Stepwise mutation of a nanobody against a YCII-related domain-containing protein

The target was a YCII-related domain-containing protein from the fungal order Pleosporales, and the sequence used may represent one domain of it. The site combined a largely charged helical surface with a neighboring loop.

Target sequence: MATGSAPLQEWLVIIPDHVGALNKRLAARPKHLEGLKKDREDLWLWGGAMLEEPIEPGSTDPPKMKGSAMLIGAKTKEEVIERVKKDVYVDEGVWDLEKIQIIPFKSALRKAL

Starting nanobody (VHH) sequence: QVQLQESGGGLVQAGGSLRLSCAASGSLVNIYRMGWYRQAPGKQRELVAVIEVRKINYADSVKGRFTISRDNAKNTVYLQMDSLRPEDTAVYYCNARLVGAPGVQYWGQGTQVTVSS

Modelled complex:
Amino acid sequence: MATGSAPLQEWLVIIPDHVGALNKRLAARPKHLEGLKKDREDLWLWGGAMLEEPIEPGSTDPPKMKGSAMLIGAKTKEEVIERVKKDVYVDEGVWDLEKIQIIPFKSALRKAL
Amino acid sequence: QVQLQESGGGLVQAGGSLRLSCAASGSLVNIYRMGWYRQAPGKQRELVAVIEVRKINYADSVKGRFTISRDNAKNTVYLQMDSLRPEDTAVYYCNARLVGAPGVQYWGQGTQVTVSS
Repeated sequence: MATGSAPLQEWLVIIPDHVGALNKRLAARPKHLEGLKKDREDLWLWGGAMLEEPIEPGSTDPPKMKGSAMLIGAKTKEEVIERVKKDVYVDEGVWDLEKIQIIPFKSALRKAL
Repeated sequence: QVQLQESGGGLVQAGGSLRLSCAASGSLVNIYRMGWYRQAPGKQRELVAVIEVRKINYADSVKGRFTISRDNAKNTVYLQMDSLRPEDTAVYYCNARLVGAPGVQYWGQGTQVTVSS
């Protein structure tokens, strides 16, 4: 009889923002980032904003963000869903939960740019 | 897959109160939005009240009279209807929307609310 606990899996998560949500995203972003820091260390493996267009070199303008992409360490898809639903970006109408993609993932390469 | 079962409808005098219940079963973690719609004879189905994760919205016609709430332990959403009026007469439907399923909605069978003058 097997008695081991399930190991963490990697989950690729892509969440588009609601149409027109950029200002809401900018306003909520400090609380969003603060919330990520309170989660367990192996939950948010990487993450970032999806952009409408590449950032121009030297620009100080806020990027035109349109969603989030991240890699989440979790035992189950349900654990991913539960954490995403609790995010301030959901409360503030930023993330469009109907359009989320949650895909089991296997990392092969990670490097900083 | 989600199933929704409404209860609590009935006949009530104007000024009275009713409490509707919607019990959800199935893949509950996927639900991000639950609420109540109603449809009167000859009219289109209209939103009454909704809980989207932690945010609540009401139709203007029911603000201050209806209260939506949720009991997470029972996976049940309630609609407390106070100060009922004859124009609240309708079939009330529970509705749920799921994470990651654009355009997909689940509906209960509906429960009749009749408000007599």

All structures and effects described here were predicted, and none rests on a binding measurement. Residues are numbered sequentially along each chain, without an antibody numbering scheme.

In the starting model, binder V29 in CDR1 lay against target E78, I81 and E82, and the backbones of binder V29 and I31 hydrogen-bonded to target K85. Binder Y32 rested on target L97 and E98. CDR2 met target K86, V90 and D91, while CDR3 ran along the target loop from L97 to K99. Each step mutated the best design so far, called the incumbent, and was compared with it. All mutations were in the binder.

Step 1, I31R, ranked far worse than the starting design. Binder I31 had bonded to target K85 through its backbone, and the variant could not be placed reliably on the target. Arginine offers the same backbone, so its bulk or its positive charge near target K85 and K86 was the likelier cause.

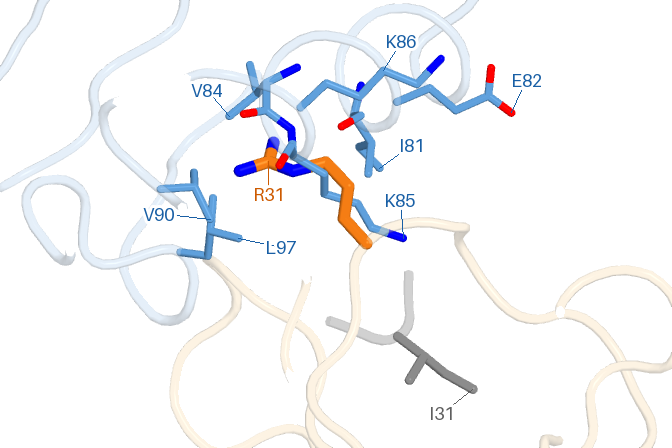
I31R is overlaid on the earlier pose near target I81, K85 and K86, with the old side chain gray, the new one orange and target residues blue. The close-ups each come from a single predicted structure, whose polar contacts are dashed; the text counts only contacts that most of the models share.

In step 2, L28P was strongly disfavored by the calculation. Binder L28 had only grazed target K85, yet no dependable binding mode emerged with proline. Proline restricts the backbone and lacks an amide hydrogen, so it may have distorted CDR1.

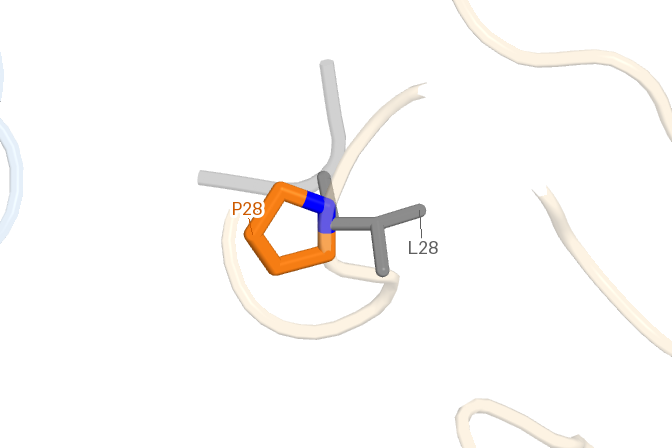
L28P is overlaid on the earlier pose, with no target residue near enough to be drawn.

Step 3, L28I, left predicted binding about the same and was not kept. The marginal contact with target K85 gave way to no persistent contact at all. This suggested that the cost of proline had come from loop shape rather than from losing leucine.

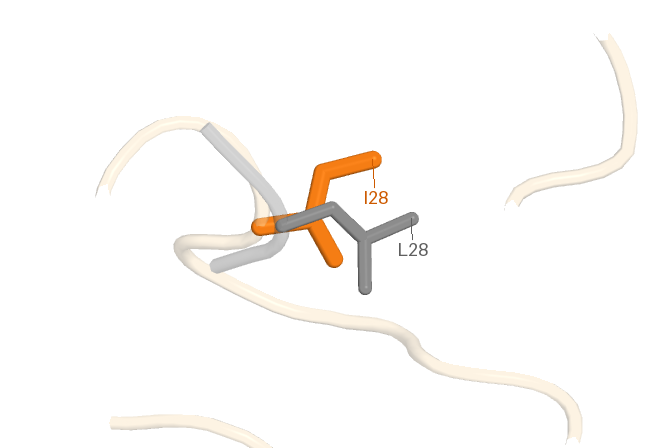
L28I is shown, with no target residue within drawing range.

With Y32D in step 4, predicted binding was much weaker. The tyrosine had lain against target L97 and E98, whereas the aspartate variant had no trustworthy placement. A short acidic side chain would plausibly cover the leucine poorly and repel the glutamate.

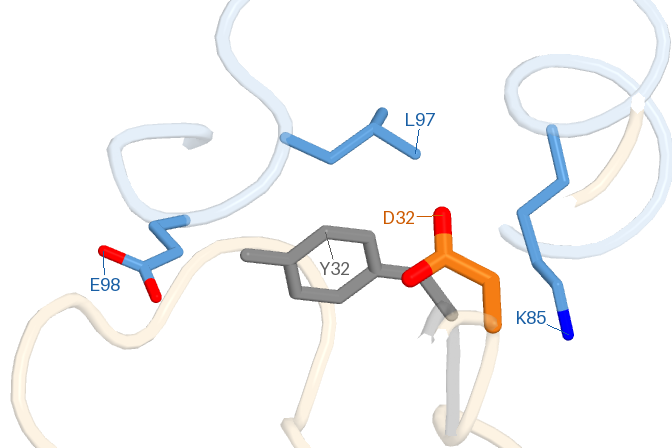
Y32D is superimposed on the earlier pose beside target K85, L97 and E98.

Step 5, Y32E/L98F, also ranked far worse. Binder Y32 had covered target L97 and E98, and binder L98 had just brushed target E98, but the new complex was too uncertain to assign contacts. The result fitted a penalty for acid at binder position 32, although L98F may have contributed.

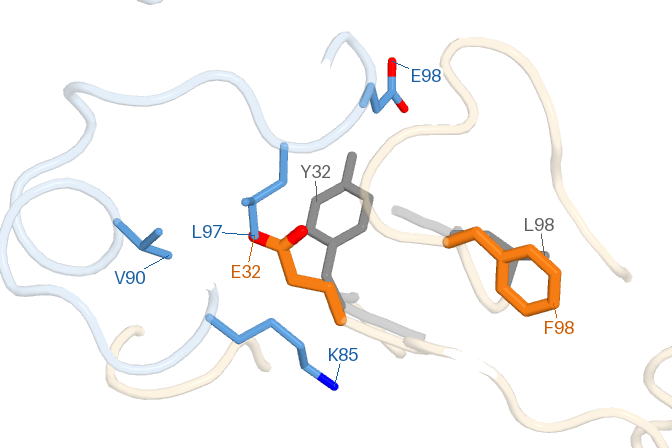
Y32E/L98F is superimposed on the earlier pose with target K85, V90, L97 and E98.

In step 6, Y32N/K55R ranked about level with the incumbent and was not adopted. Binder N32 barely reached the target residues that tyrosine had covered. Binder R55 kept the lysine's hydrogen bond to the backbone of target D91 and extended its packing to target E92 and G93, though it approached the like charge of target K24. Gains at one position may have offset losses at the other.

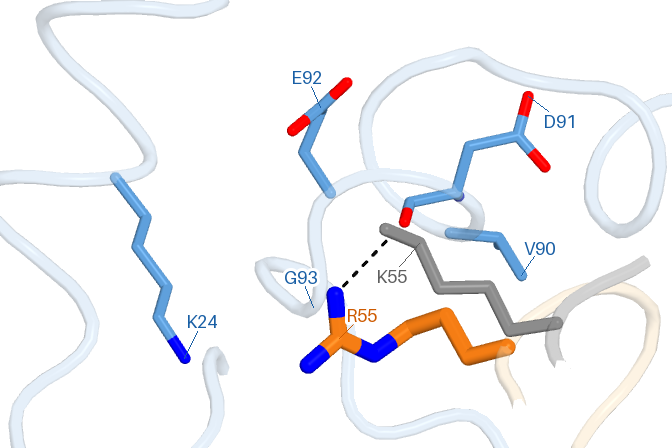
K55R is shown with target K24, D91, E92 and G93.

Step 7, Y32N/L98I, was predicted to diminish binding. Binder N32 packed against target L97 but not E98, and binder I98 stayed as peripheral as the leucine. In CDR2, V53 lost contact with target V90, and binder K55 lost its bond to the backbone of target D91. Reduced packing at binder position 32 may have gone uncompensated here, but neither mutation was tested alone.

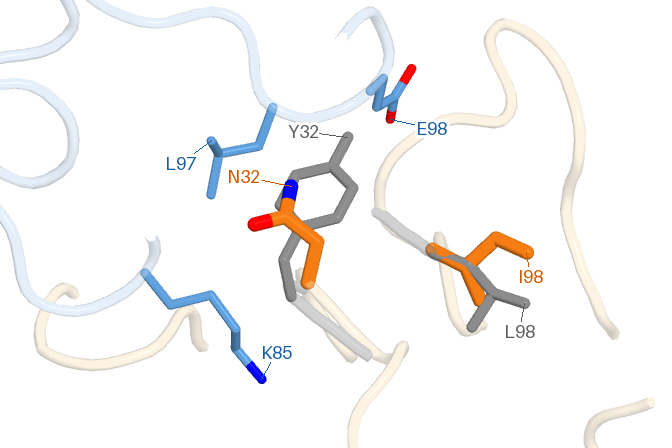
Y32N/L98I is shown beside target K85, L97 and E98.

Step 8, Y32I/E52L, ranked better and became the incumbent. Binder I32 preserved the packing on target L97 and E98, and binder L52 reached target V90, where the glutamate had made no lasting contact. The backbones of binder V53 and R54 gained hydrogen bonds to target D91, while some earlier CDR2 contacts with target K86, V90 and D91 were lost. Replacing an acid with a nonpolar group near a valine and an aspartate made chemical sense, but the gain belonged to the pair.

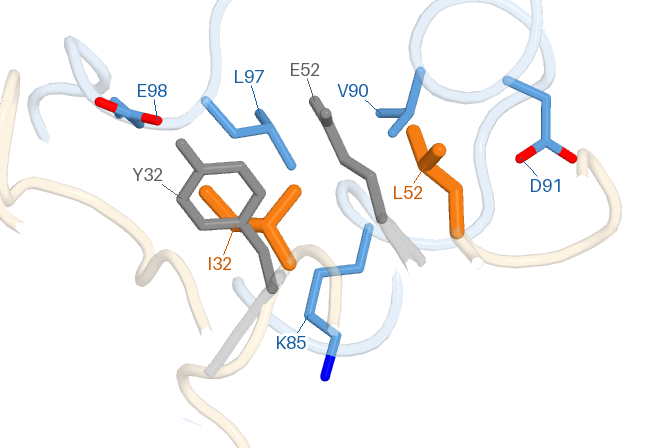
Y32I/E52L is shown with target K85, V90, D91, L97 and E98.

In step 9, I31Q/P102K was disfavored relative to this new incumbent. Binder Q31 retained the backbone bond to target K85. Binder K102 made a backbone bond with target E98 but gave up the proline's packing on target E98 and K99, and binder V53 lost its bond to target D91. Removing the proline ring may have loosened CDR3, although a cost from the polar glutamine was also possible.

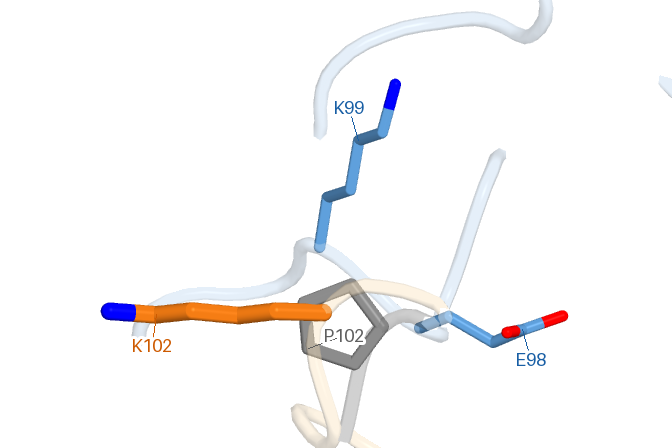
P102K is shown next to target E98 and K99.

Step 10, I32V, made no appreciable difference to the ranking, so isoleucine stayed. The shorter valine still rested on target L97 but no longer on E98, and the backbone of binder K55 gained a bond to target D91. Nonpolar contact with the target leucine appeared to survive the loss of one carbon.

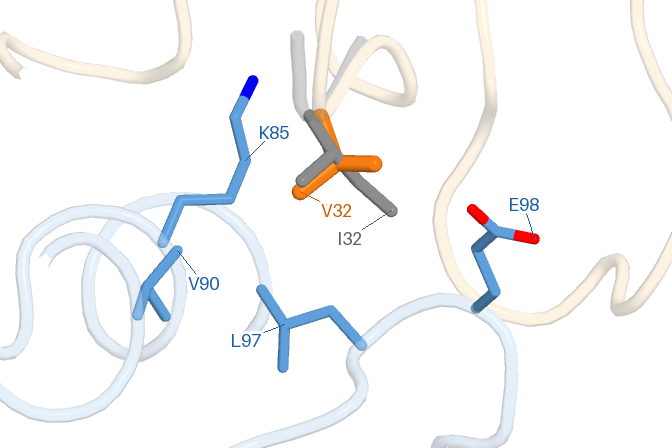
I32V is shown among target K85, V90, L97 and E98.

K55E/G103Y, in step 11, was expected to hurt binding greatly. Binder K55 had packed against target D91 and formed a salt bridge with target E92, whereas glutamate scarcely touched that acidic patch. Binder Y103 lost the glycine's backbone bond to target E98 and only skimmed target E98 and K99. Charge repulsion in CDR2 and added bulk in CDR3 were both plausible causes.

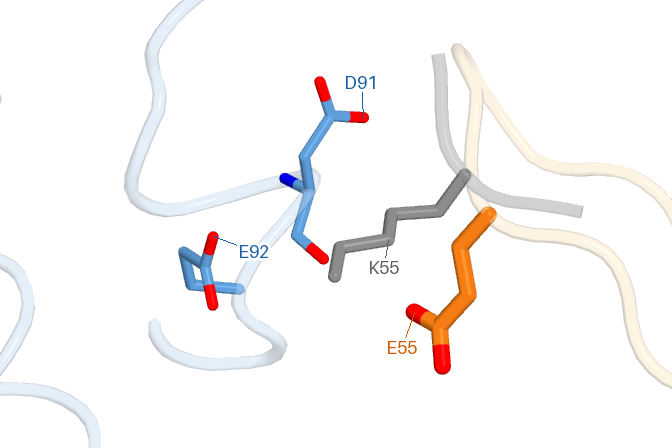
K55E is shown with target D91 and E92.

Step 12, V53G/A101R, was neither favored nor disfavored, and the incumbent stood. Binder G53 lost the valine's packing on target K86 and its backbone bond to target D91, while binder R101 kept the alanine's backbone bond with target E98. New packing of binder I32 on target K85 and binder R54 on target D91 may have compensated.

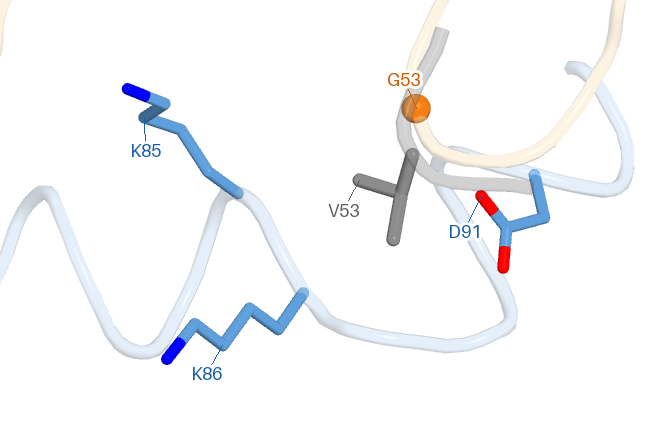
V53G is shown near target K85, K86 and D91.

In step 13, V53H/A101Q was predicted to boost binding, and both mutations were carried forward. Binder H53, like valine, lay against target K86 and bonded through its backbone to target D91. Binder Q101 kept the backbone bond with target E98. Elsewhere, binder K55 gained a backbone bond to target D91, and binder V99 lost its packing on target K85. These small shifts did not clearly explain the gain.

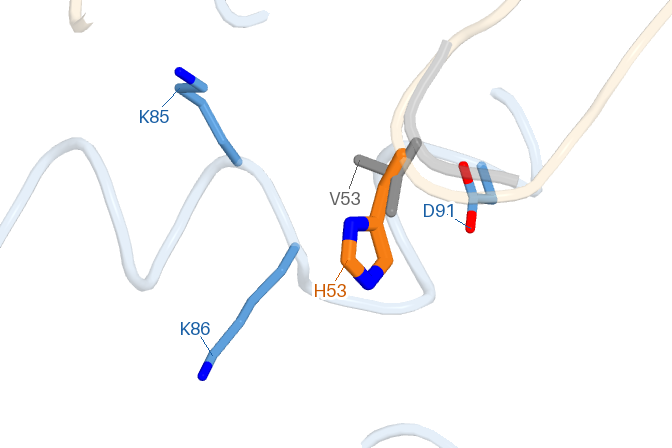
V53H is shown near target K85, K86 and D91.

Step 14, I31V/L52N, ranked worse than the updated incumbent. Binder V31 kept the backbone bond to target K85, but binder N52 lost the leucine's contact with target V90. The backbone bonds from binder H53, R54 and K55 to target D91 all disappeared. The clustering of losses in CDR2 pointed toward L52N, though that mutation was not isolated.

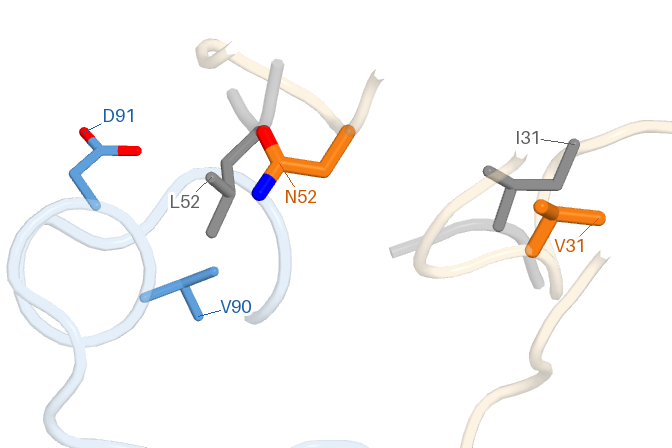
I31V/L52N is shown with target V90 and D91.

For V29Y/I32R in step 15, predicted binding was far weaker. Binder V29 had fitted against target E78, I81 and E82, and binder I32 against target L97 and E98, but the variant yielded no credible complex. Tyrosine may have been too large for the helical surface, or arginine unsuited to a position between target L97 and K85.

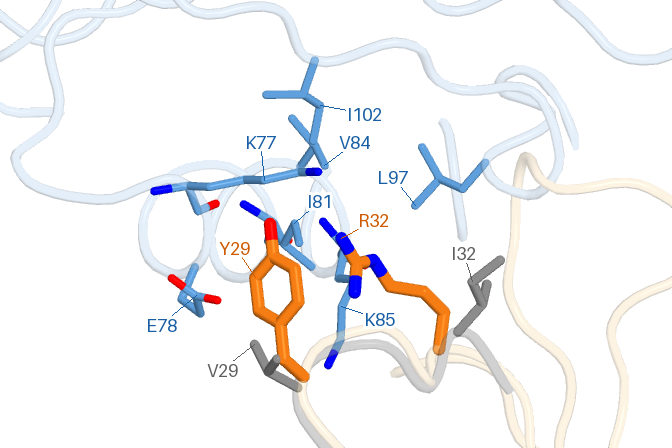
V29Y/I32R is overlaid on the earlier pose near target E78, I81, K85 and L97.

Step 16, I32F, was favored by the calculation and joined the incumbent. Phenylalanine kept the packing on target L97 and E98 and also reached target K85, although binder L52 and R97 lost their packing on target V90 and E98, respectively. This gain could be assigned to a single mutation. The broad nonpolar ring probably bridged the target leucine and the aliphatic parts of the charged side chains around it.

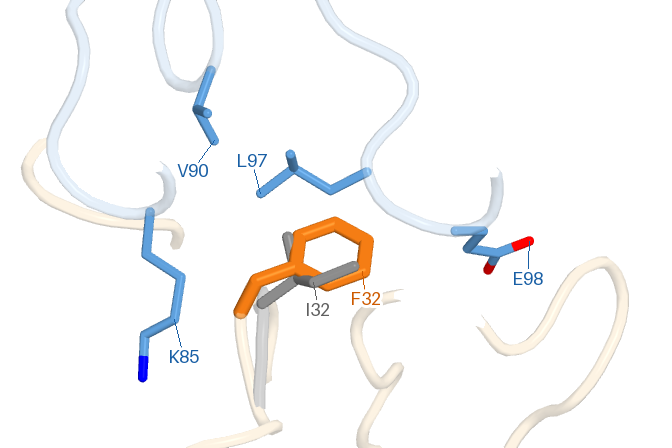
I32F is shown among target K85, V90, L97 and E98.

In step 17, L98V/G100I ranked far below the incumbent. Binder V98, like the leucine, only brushed target E98. The isoleucine at binder position 100 kept the glycine's backbone bonds with target L97 and E98 and added contact with the target's own I100. The contacts therefore did not explain the loss. One possibility was that a branched residue strained a turn suited to glycine.

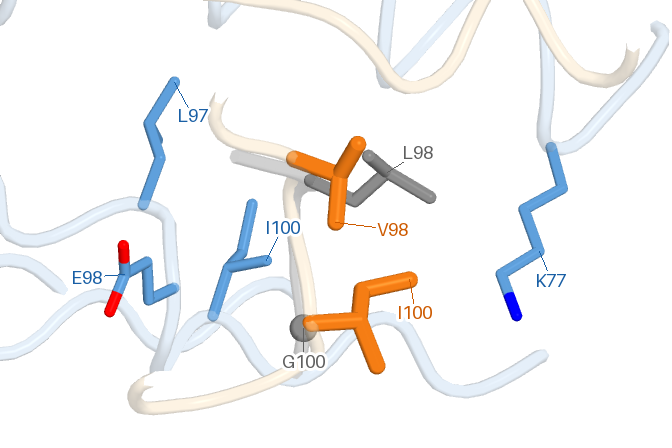
L98V/G100I is shown with target K77, L97, E98 and I100.

Step 18, N30G/H53V, was predicted to diminish binding sharply. Binder N30 had grazed target I81, and glycine grazed target I81 and K85. Binder V53 kept the histidine's contacts with target K86 and D91, and CDR2 even gained others, so the contacts again offered no explanation. Because earlier incumbents had carried valine here, added CDR1 flexibility from glycine was a reasonable suspect, but losing histidine may also have mattered.

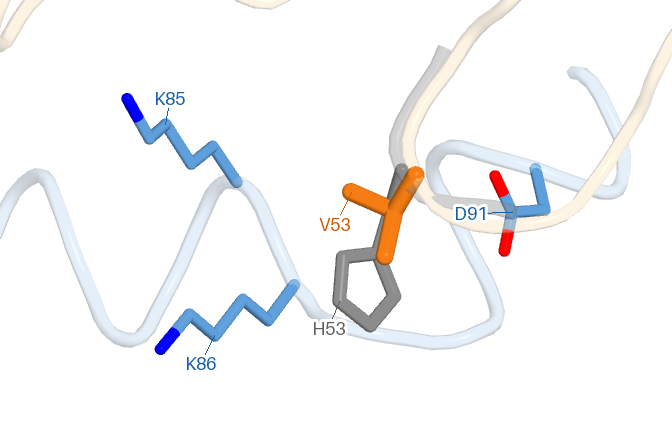
H53V is shown beside target K85, K86 and D91.

The best design overall was that of step 16, which carried Y32F/E52L/V53H/A101Q relative to the start. It ranked far better than the starting nanobody, and its interface was predicted with confidence.

Final sequence: QVQLQESGGGLVQAGGSLRLSCAASGSLVNIFRMGWYRQAPGKQRELVAVILHRKINYADSVKGRFTISRDNAKNTVYLQMDSLRPEDTAVYYCNARLVGQPGVQYWGQGTQVTVSS

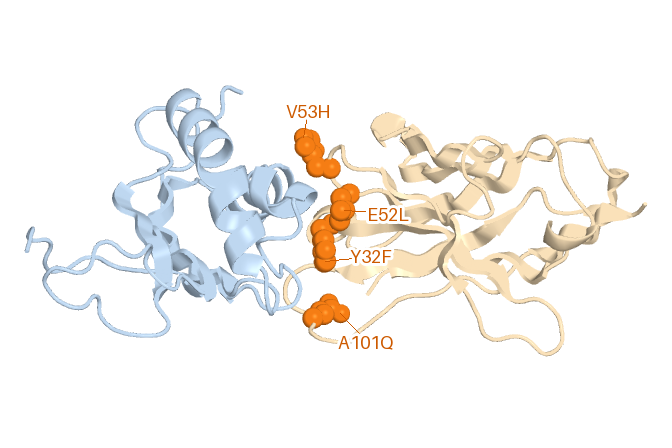
The whole final complex is shown with the target pale blue, the binder pale orange and the side chains that differ from the start as orange spheres.

Taken together, the predictions favored a binder that met this charged site with backbone hydrogen bonds supported by nonpolar packing. In CDR1, V29 lay on target E78, I81 and E82, and the backbones of binder V29 and I31 held target K85. Binder position 32 did best with phenylalanine spanning target K85, L97 and E98. In CDR2, the backbone of positions 53 to 55 engaged target D91. The favored designs had leucine at binder position 52 and histidine at 53, each introduced in a pair, and a positive side chain at 55 near target D91 and E92. In CDR3, R97 formed a salt bridge with target E98, and binder V99 covered target I81, K85 and L97. Binder G100, Q101, P102 and G103 followed the target loop around E98, with position 101 accepting varied side chains.

The predictions argued against charge at binder position 32, arginine at 31 and proline at 28. On the less certain evidence of paired mutations, they also disfavored a bulky residue at 29, a polar one at 52, an acid at 55, glycine at 30, and replacement of binder G100, P102 or G103.